User: The target is the Antitoxin Xre/MbcA/ParS-like toxin-binding domain-containing protein from Phyllobacteriaceae.
Target sequence: MTVRAETAVINSLKSSGFTLPEITRLVVSKRSLERRQQNREPLSATESDRALRLSRIHDHAVRVFGSAEKANRWLRKPSRALDGVVPLDLLASETGAHIVDSELHAIDHGMFA
Starting binder, a 64-residue minibinder: EKLSPEELFKKKIKILRKQLKRASYKEREEALKIAKEENPEMAEVLEIIIEKLNENDEDYEDEQ

The two are predicted to dock like this:
């Protein structure tokens, strides 16, 4: 299903704790976002998938850690289980997001801390 | 902090190797499917890794 999200979804991501620089790195370029907002255009299908992916990972992390504060901290600190990579830096690709999601699953089930 | 694309690729492979070692056959197939759709170079490396992991699991099952 190809869904094109409205640019207002960016406000939802900000409410979850993502900064505009993080969003423009992970979801939609600053220039494209500004143009879409000026022209009242929705995000592209690819940009929408990226936004939804970021939202799903954040929701998963909140469930695992019990609060948005803890989830947001974990996403932005180097992780030993991820070979020192900051989890947020993996979210720019589907493979990287799969890595992060798999680690969250492992933490939830007590396999890795 | 910004890793080069090459450094990040190597990190992803190292992480996936560890995750896939504990994964089921089905989970290994899903990871490979994702890689094939987005990063064929990574998929080629993962296919080799998964083949080795599957062989090790089969050998272990025959030890009775």
């Amino acid at each position: 299903m190809t869904v094109r999200a409205e640019t207002a979804v960016i406000n939802s991501l900000k409410s979850s704790g993502f900064t505009l620089p993080e969003i423009t790195r992970l979801v939609v370029s600053k220039r494209s976002l500004e143009r879409r907002q000026q022209n009242r255009e929705p995000l592209s299908a690819t940009e929408s998938d990226r936004a939804l992916r970021l939202s799903r990972i954040h929701d998963h992390a909140v469930r695992v850690f019990g609060s948005a504060e803890k989830a947001n901290r974990w996403l932005r600190k180097p992780s030993r289980a991820l070979d020192g990579v900051v989890p947020l830096d993996l979210l720019a690709s589907e493979t990287g997001a799969h890595i992060v999601d798999s680690e969250l699953h492992a933490i939830d089930h007590g396999m890795f801390a | 902090e910004k890793l080069s694309p090459e450094e990040l690729f190597k990190k992803k492979i190292k992480i996936l190797r560890k995750q896939l070692k504990r994964a089921s056959y089905k989970e290994r197939e899903e990871a490979l499917k994702i890689a094939k759709e987005e990063n064929p170079e990574m998929a080629e490396v993962l296919e080799i890794i998964i083949e080795k992991l599957n062989e090790n699991d089969e050998d272990y099952e025959d030890e009775q």
All the structures here are modelled, and each change in binding is a structure prediction model's judgement of that variant's interface, not a measurement. The first mutation is I to M at position 15, in the binder's helix 1. What is it expected to do?

Expert: It is expected to hurt, and by a large margin. In the starting design, I15 sits against L82, D83 and I99 of the target, a mostly greasy patch. With M15, the model no longer settles on a reliable placement for the binder, so there are no new contacts to compare. Methionine is hydrophobic too, so lost greasiness can't be the explanation. The difference in side-chain shape may matter, since isoleucine is branched and stiffer while methionine is long and flexible. The working design keeps I15.

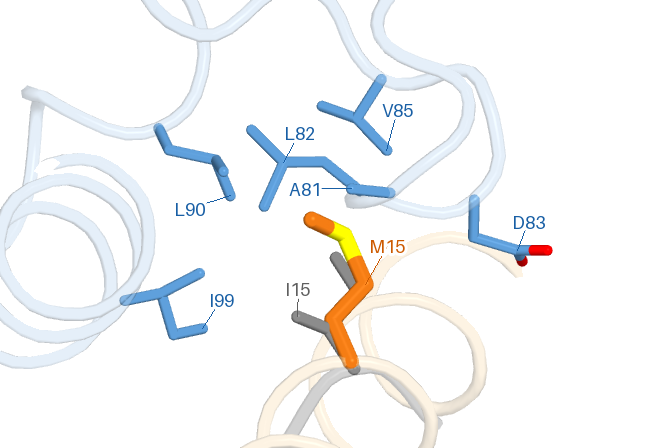
I to M at position 15, with the variant laid onto the earlier pose: the old side chain is gray, the new one orange, and the target's A81, L82, D83, V85, L90 and I99 are blue. Here and below, any dashes link polar atoms that lie close in one sampled model; the discussion ignores those that don't recur across predictions.

User: Next, from that same starting design, is R to A at position 22, also in helix 1. Does trimming that side chain matter?

Expert: The predicted effect is strongly negative. That is hard to read from the contacts, because R22 only grazes the target's F112, near the end of the target chain. Alanine takes away both the length and the positive charge of arginine, and the modelled complex loses its dependable pose. So slight a contact doesn't account for so large a loss, and the cause stays open. R22 stays.

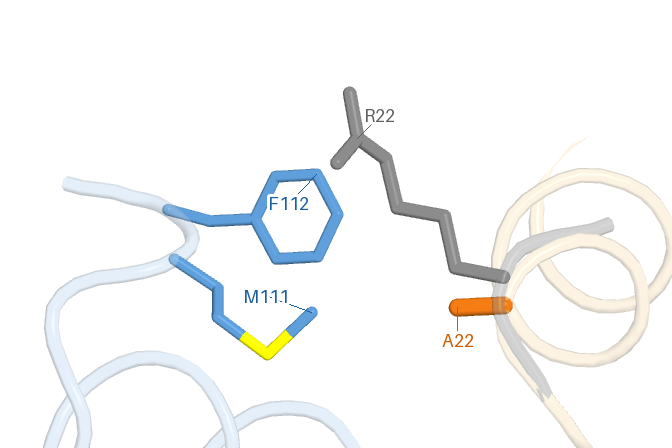
R to A at position 22, with the variant laid onto the earlier pose and the target's M111 and F112 drawn.

User: What about L to W at position 8, near the beginning of helix 1?

Expert: This variant is expected to be a much weaker binder. L8 makes only light contact with the target's L90. Tryptophan is also hydrophobic but far bulkier, and with it the model finds no trustworthy arrangement of the two proteins. One plausible reading is that there isn't room for so large a ring system here, although without a reliable pose that can't be checked. The working design is still the starting one.

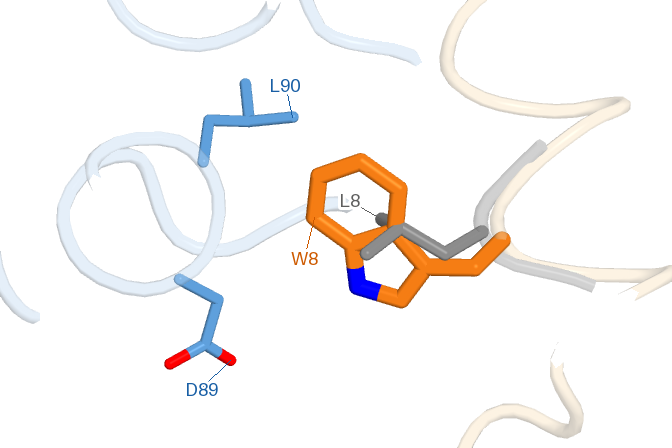
L to W at position 8, with the variant laid onto the earlier pose and the target's D89 and L90 drawn.

User: Now helix 2: I to K at position 34. The target has an acidic residue, E94, close by. Does a lysine take advantage of it?

Expert: Not according to the prediction, which is strongly negative. I34 rests against E94 and H98 of the target. The lysine could in principle pair with E94, but the model doesn't place this variant with any confidence, so no such pairing can be claimed. The likely cost is the hydrophobic side chain that isoleucine offered to this spot. I34 is retained.

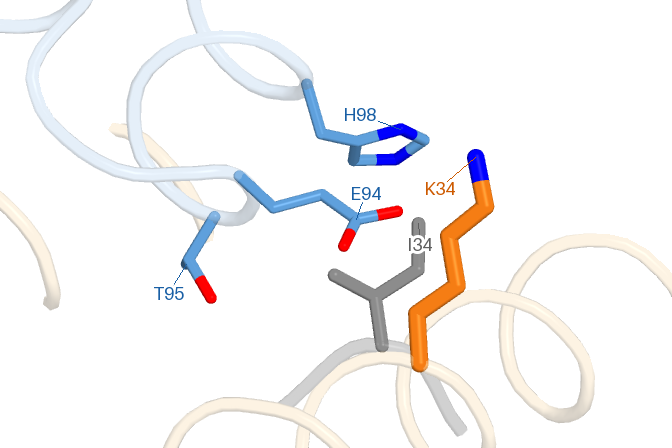
I to K at position 34, with the variant laid onto the earlier pose and the target's E94, T95 and H98 drawn.

User: At the very first residue, in the loop before helix 1, the mutation is E to K at position 1. Does reversing the charge there change anything?

Expert: The predicted effect is neutral. E1 has no lasting contact with the target, and neither does K1. A charge reversal is a drastic change on paper, but out here it seems to have nothing close enough to act on. The working design keeps E1.

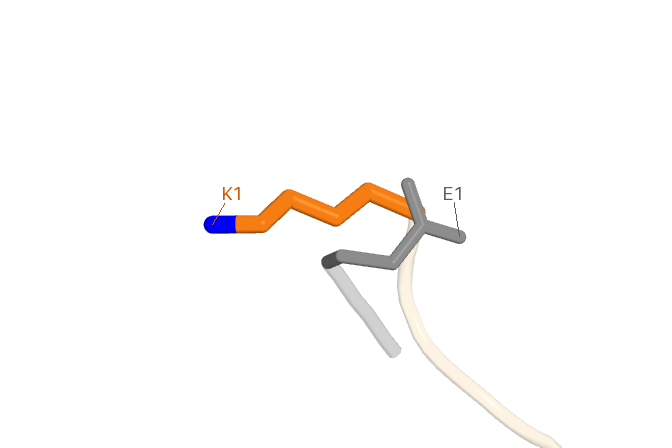
E to K at position 1, with the old binder laid onto the new pose and no target residue close enough to be drawn.

User: Back in helix 2, consider E to D at position 38. Both residues are acids, and aspartate is just one carbon shorter. Can that matter?

Expert: It matters a great deal: the variant is expected to be a far stronger binder. The side chain of E38 hydrogen-bonds to the backbone of the target's E94 and T95, and it also lies against E94. D38 stays against E94 and keeps the bond to the T95 backbone. It gives up the one to the E94 backbone and gains a hydrogen bond to the T95 side chain. The shorter acid probably suits T95 better, since it engages both the backbone and the side chain of that residue. D38 is carried forward into the working design.

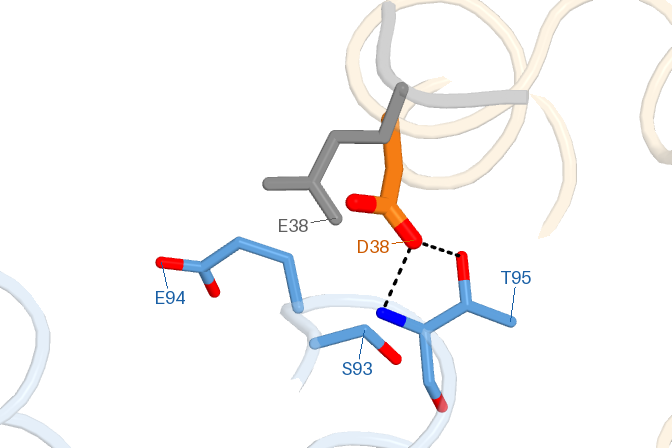
E to D at position 38, with the target's S93, E94 and T95 drawn.

User: With D38 in place, position 1 comes up again, this time as E to S. Is a small, uncharged residue any different there?

Expert: Yes, the predicted effect is positive, a plain gain though not a dramatic one. E1 had no settled contact, while S1 just reaches the target's D89. Taking a negative charge away from the neighborhood of an acidic residue could help. But K1 removed that charge too and brought no gain, although it was tried before D38 was present. Charge alone is therefore a weak explanation, and so faint a contact doesn't settle the matter. The working design now carries S1 and D38.

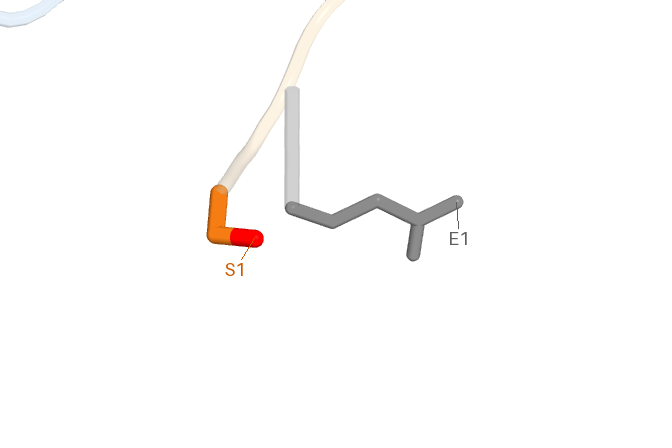
E to S at position 1, with no target residue close enough to be drawn.

User: In helix 1, the next mutation is K to L at position 14. What does it do to the contact with the target?

Expert: It is expected to hurt badly. K14 lies along the target's D83 and forms a salt bridge with it, positive against negative. L14 has no charge to offer and keeps only a trace of contact with D83. Losing that charge pairing is the likely reason for the drop, and the hydrophobic replacement finds no other partner on the target to make up for it. K14 stays in the working design.

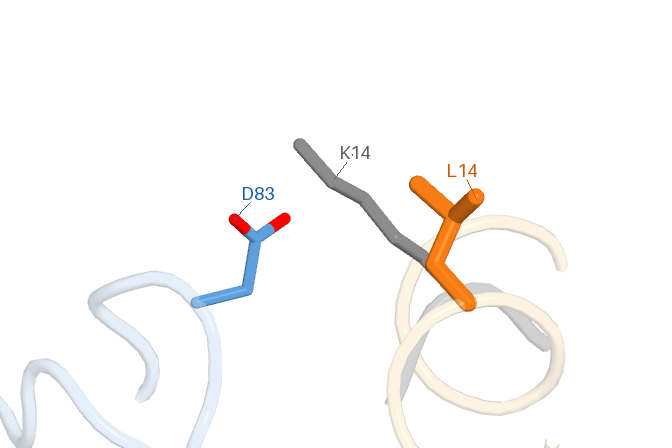
K to L at position 14, with the target's D83 drawn.

User: Further along helix 1 is Q to F at position 19. Would an aromatic ring find more to hold on to?

Expert: No, this variant is expected to be a much weaker binder. The side chain of Q19 hydrogen-bonds to the backbone of the target's I99 and rests against the same residue. F19 loses both interactions and lies against E103 instead. Phenylalanine's side chain can't form that kind of hydrogen bond, and a greasy ring beside a charged glutamate is probably a poor trade. Q19 is kept.

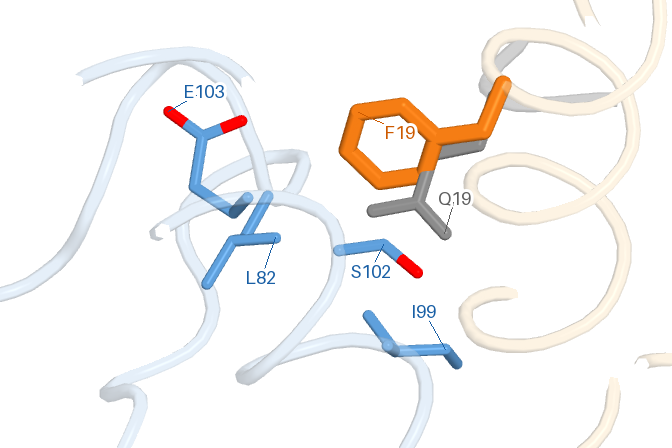
Q to F at position 19, with the target's L82, I99, S102 and E103 drawn.

User: Helix 3 has a residue at the interface as well. What happens with M to Y at position 42?

Expert: The predicted effect is strongly negative, yet the contacts look no poorer. M42 touches the target's T95, and so does Y42. Elsewhere, the binder's R22 even gains contact with the target's F112. Tyrosine is bulkier and more polar than methionine, but nothing in the listed contacts shows why that should cost so much. The result is best taken as a warning without a known cause. M42 remains.

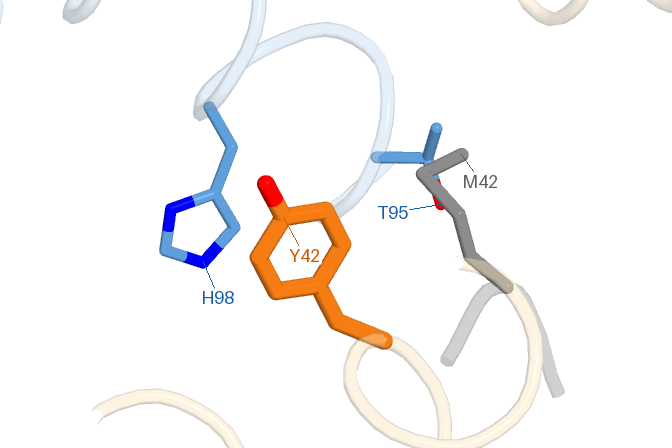
M to Y at position 42, with the old binder laid onto the new pose and the target's T95 and H98 drawn.

User: K to M at position 12, in helix 1, would give up a charge and a hydrogen bond. How does that come out?

Expert: It is expected to help, by a clear but moderate amount. K12 lies against L90 and I99 of the target and hydrogen-bonds to S93. M12 drops that bond, keeps both hydrophobic neighbors and adds contact with T95. Meanwhile the binder's M42 loses its own contact with T95. A greasy side chain probably suits L90 and I99 better than a charged one, enough to outweigh the lost bond. The working design now has S1, M12 and D38.

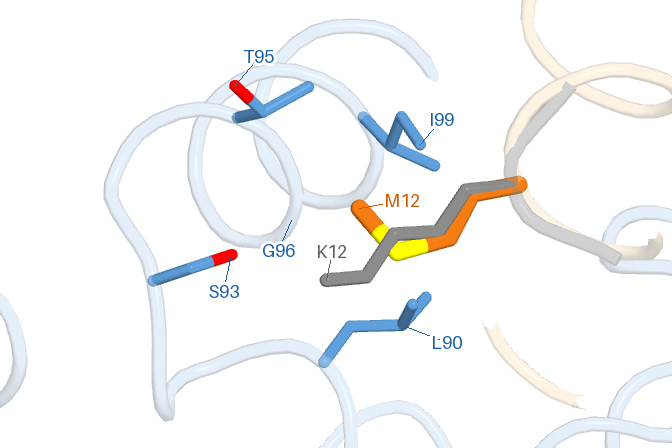
K to M at position 12, with the target's L90, S93, T95, G96 and I99 drawn.

User: I to K at position 34 was tried on the starting design. Does it fare differently on this one?

Expert: It is still expected to give a weaker binder, though the loss is smaller than before. This time the model does place the lysine. K34 forms a salt bridge with the target's E94 and lies against it, and its backbone hydrogen-bonds to T95. The binder's D38 also picks up contact with S93. What disappears is the contact with H98. Even with a charge pair in place, the exchange comes out negative, which suggests that the hydrophobic contact from isoleucine is worth more here. I34 stays.

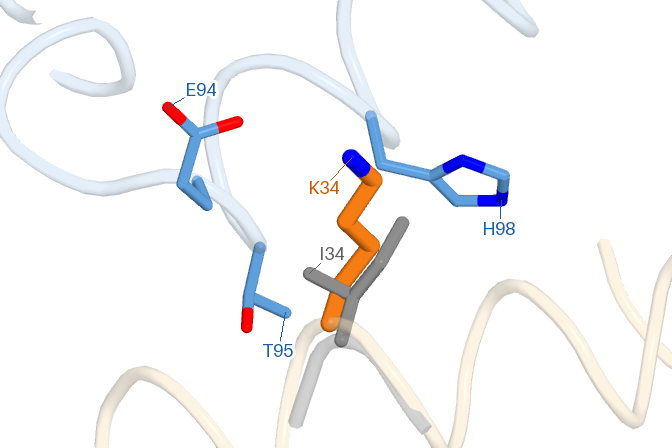
I to K at position 34 in the updated design, with the target's E94, T95 and H98 drawn.

User: And D to K at position 38? A positive charge there would face the target's E94.

Expert: The prediction is a large loss. D38 holds T95 through hydrogen bonds to both its backbone and its side chain, and it lies against E94. K38 keeps only the contact with E94, and no salt bridge appears. The binder's M42 regains its touch on T95, but that doesn't rescue the variant. Losing the hydrogen bonds to T95 is the probable cause. D38 stays.

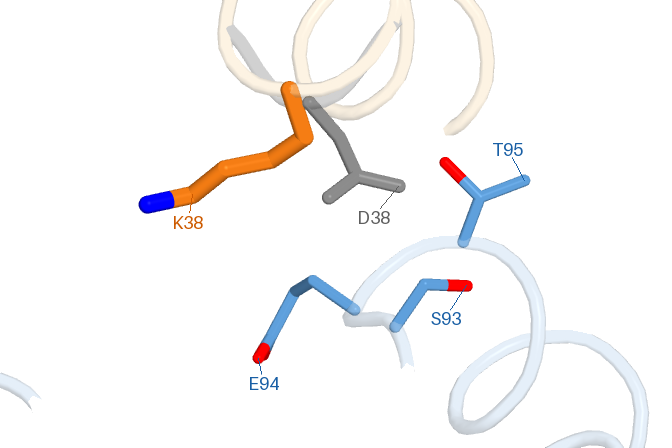
D to K at position 38, with the target's S93, E94 and T95 drawn.

User: Right beside it in helix 2 is E to R at position 37. Is that charge reversal felt?

Expert: Hardly at all; the variant is expected to bind about as well as the working design. In the current model E37 has no stable contact with the target, and R37 makes none either. With no partner in reach, the swap from negative to positive appears to count for little. The working design is unchanged.

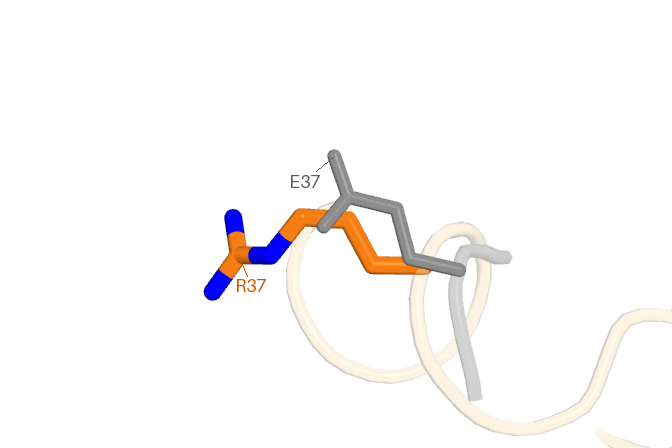
E to R at position 37, with no target residue close enough to be drawn.

User: Helix 3 also carries an acid at position 51. What does E to K do there?

Expert: No real change is predicted. Neither E51 nor K51 meets the target. The binder's M42 does regain contact with T95 in this model, but that brings no visible benefit. Position 51 seems to lie too far from the interface for its charge to matter much. E51 is kept.

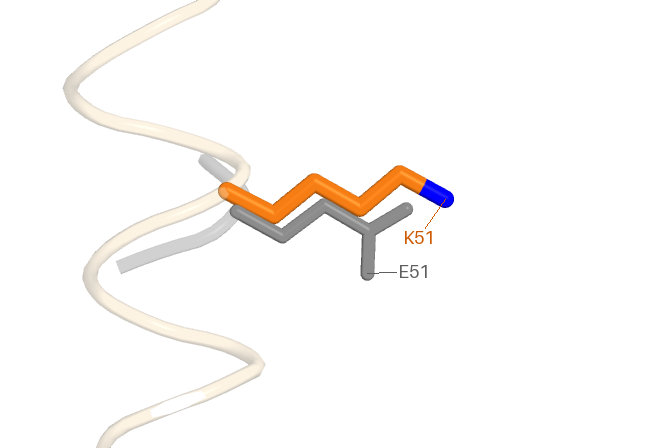
E to K at position 51, with no target residue close enough to be drawn.

User: Proline often disturbs helices. What about E to P at position 41, in the first turn of helix 3?

Expert: The predicted effect is again neutral. E41 doesn't contact the target, and P41 doesn't either. Proline is usually tolerated in the first turn of a helix, which may be why the binder's modelled interface survives the change. With no gain to carry forward, the working design keeps E41.

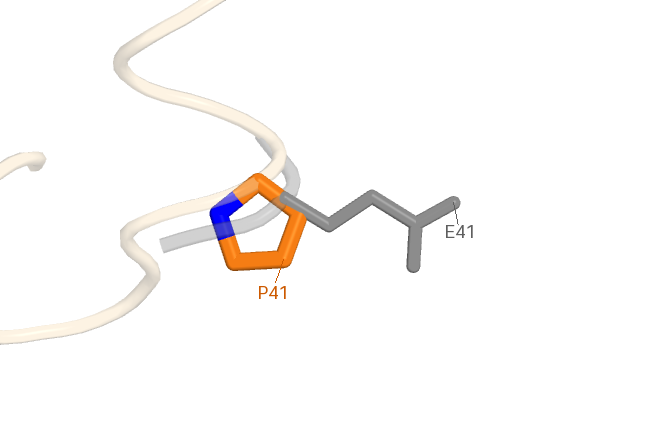
E to P at position 41, with no target residue close enough to be drawn.

User: L to M at position 16, in helix 1, exchanges one hydrophobic residue for another. Is it any better or worse?

Expert: Neither; the two are expected to bind about equally well. L16 rests against the target's I99. M16 keeps that contact and adds one with T95, yet the extra contact doesn't register as an improvement. Both side chains are hydrophobic and similar in size, so either probably serves I99 well enough. L16 stays.

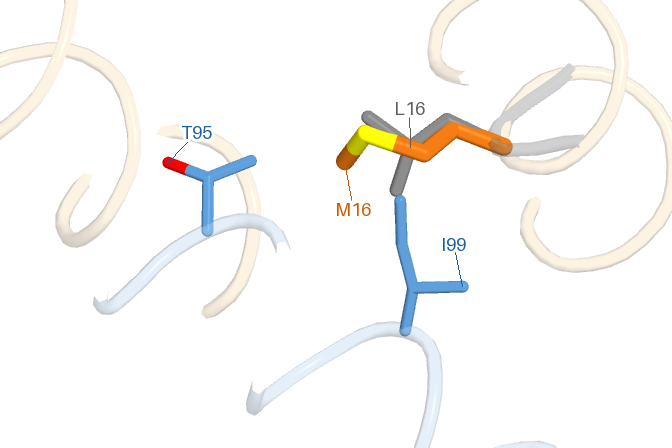
L to M at position 16, with the target's T95 and I99 drawn.

User: Which design comes out best overall, and what does this target want from a binder?

Expert: The best is the working design with three mutations: E to S at position 1, K to M at position 12 and E to D at position 38. It is predicted to bind far more strongly than the starting design, and the largest single gain came with D38.
Final binder: SKLSPEELFKKMIKILRKQLKRASYKEREEALKIAKEDNPEMAEVLEIIIEKLNENDEDYEDEQ

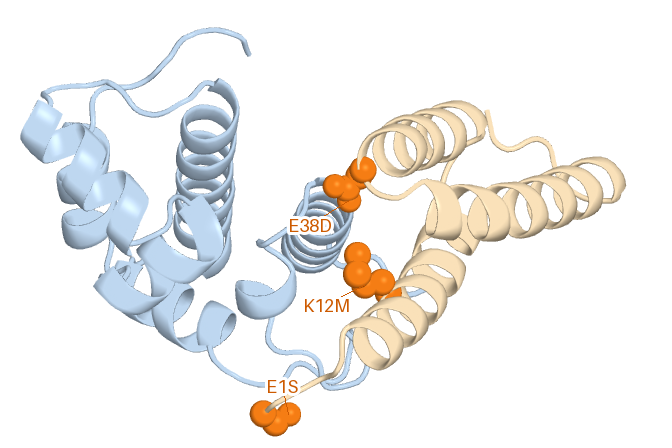
The whole final complex, with the target in pale blue, the binder in pale orange, and the side chains that differ from the start shown as orange spheres.

The predictions favor a binder whose helix 1 matches two kinds of surface. Near the target's D83 they favor positive charge: K14 pairs with it, and replacing K14 with leucine is costly. K11 also forms a salt bridge with D83, but it was never varied, so its importance is inferred from contacts alone. Around L82, L90 and I99 they favor hydrophobic side chains. Position 15 wants isoleucine rather than methionine, position 12 prefers methionine to lysine, and position 16 accepts leucine or methionine. Position 19 is the polar exception, where glutamine bonds to the I99 backbone and phenylalanine does badly.

Helix 2 needs a short acid at position 38 to hold T95. Aspartate beats glutamate there, and lysine is a poor substitute for aspartate. Position 34 should stay hydrophobic beside E94 and H98, since lysine loses in both designs where it was tried, even when it pairs with E94.

Some advice comes without a firm reason. The predictions disfavor tryptophan at position 8, alanine at 22 and tyrosine at 42, and the contacts don't fully explain any of these. Serine at position 1 is favored, but through a very faint contact. The changes tried at positions 37, 41 and 51 make little difference, so effort is better spent on the residues that face the target.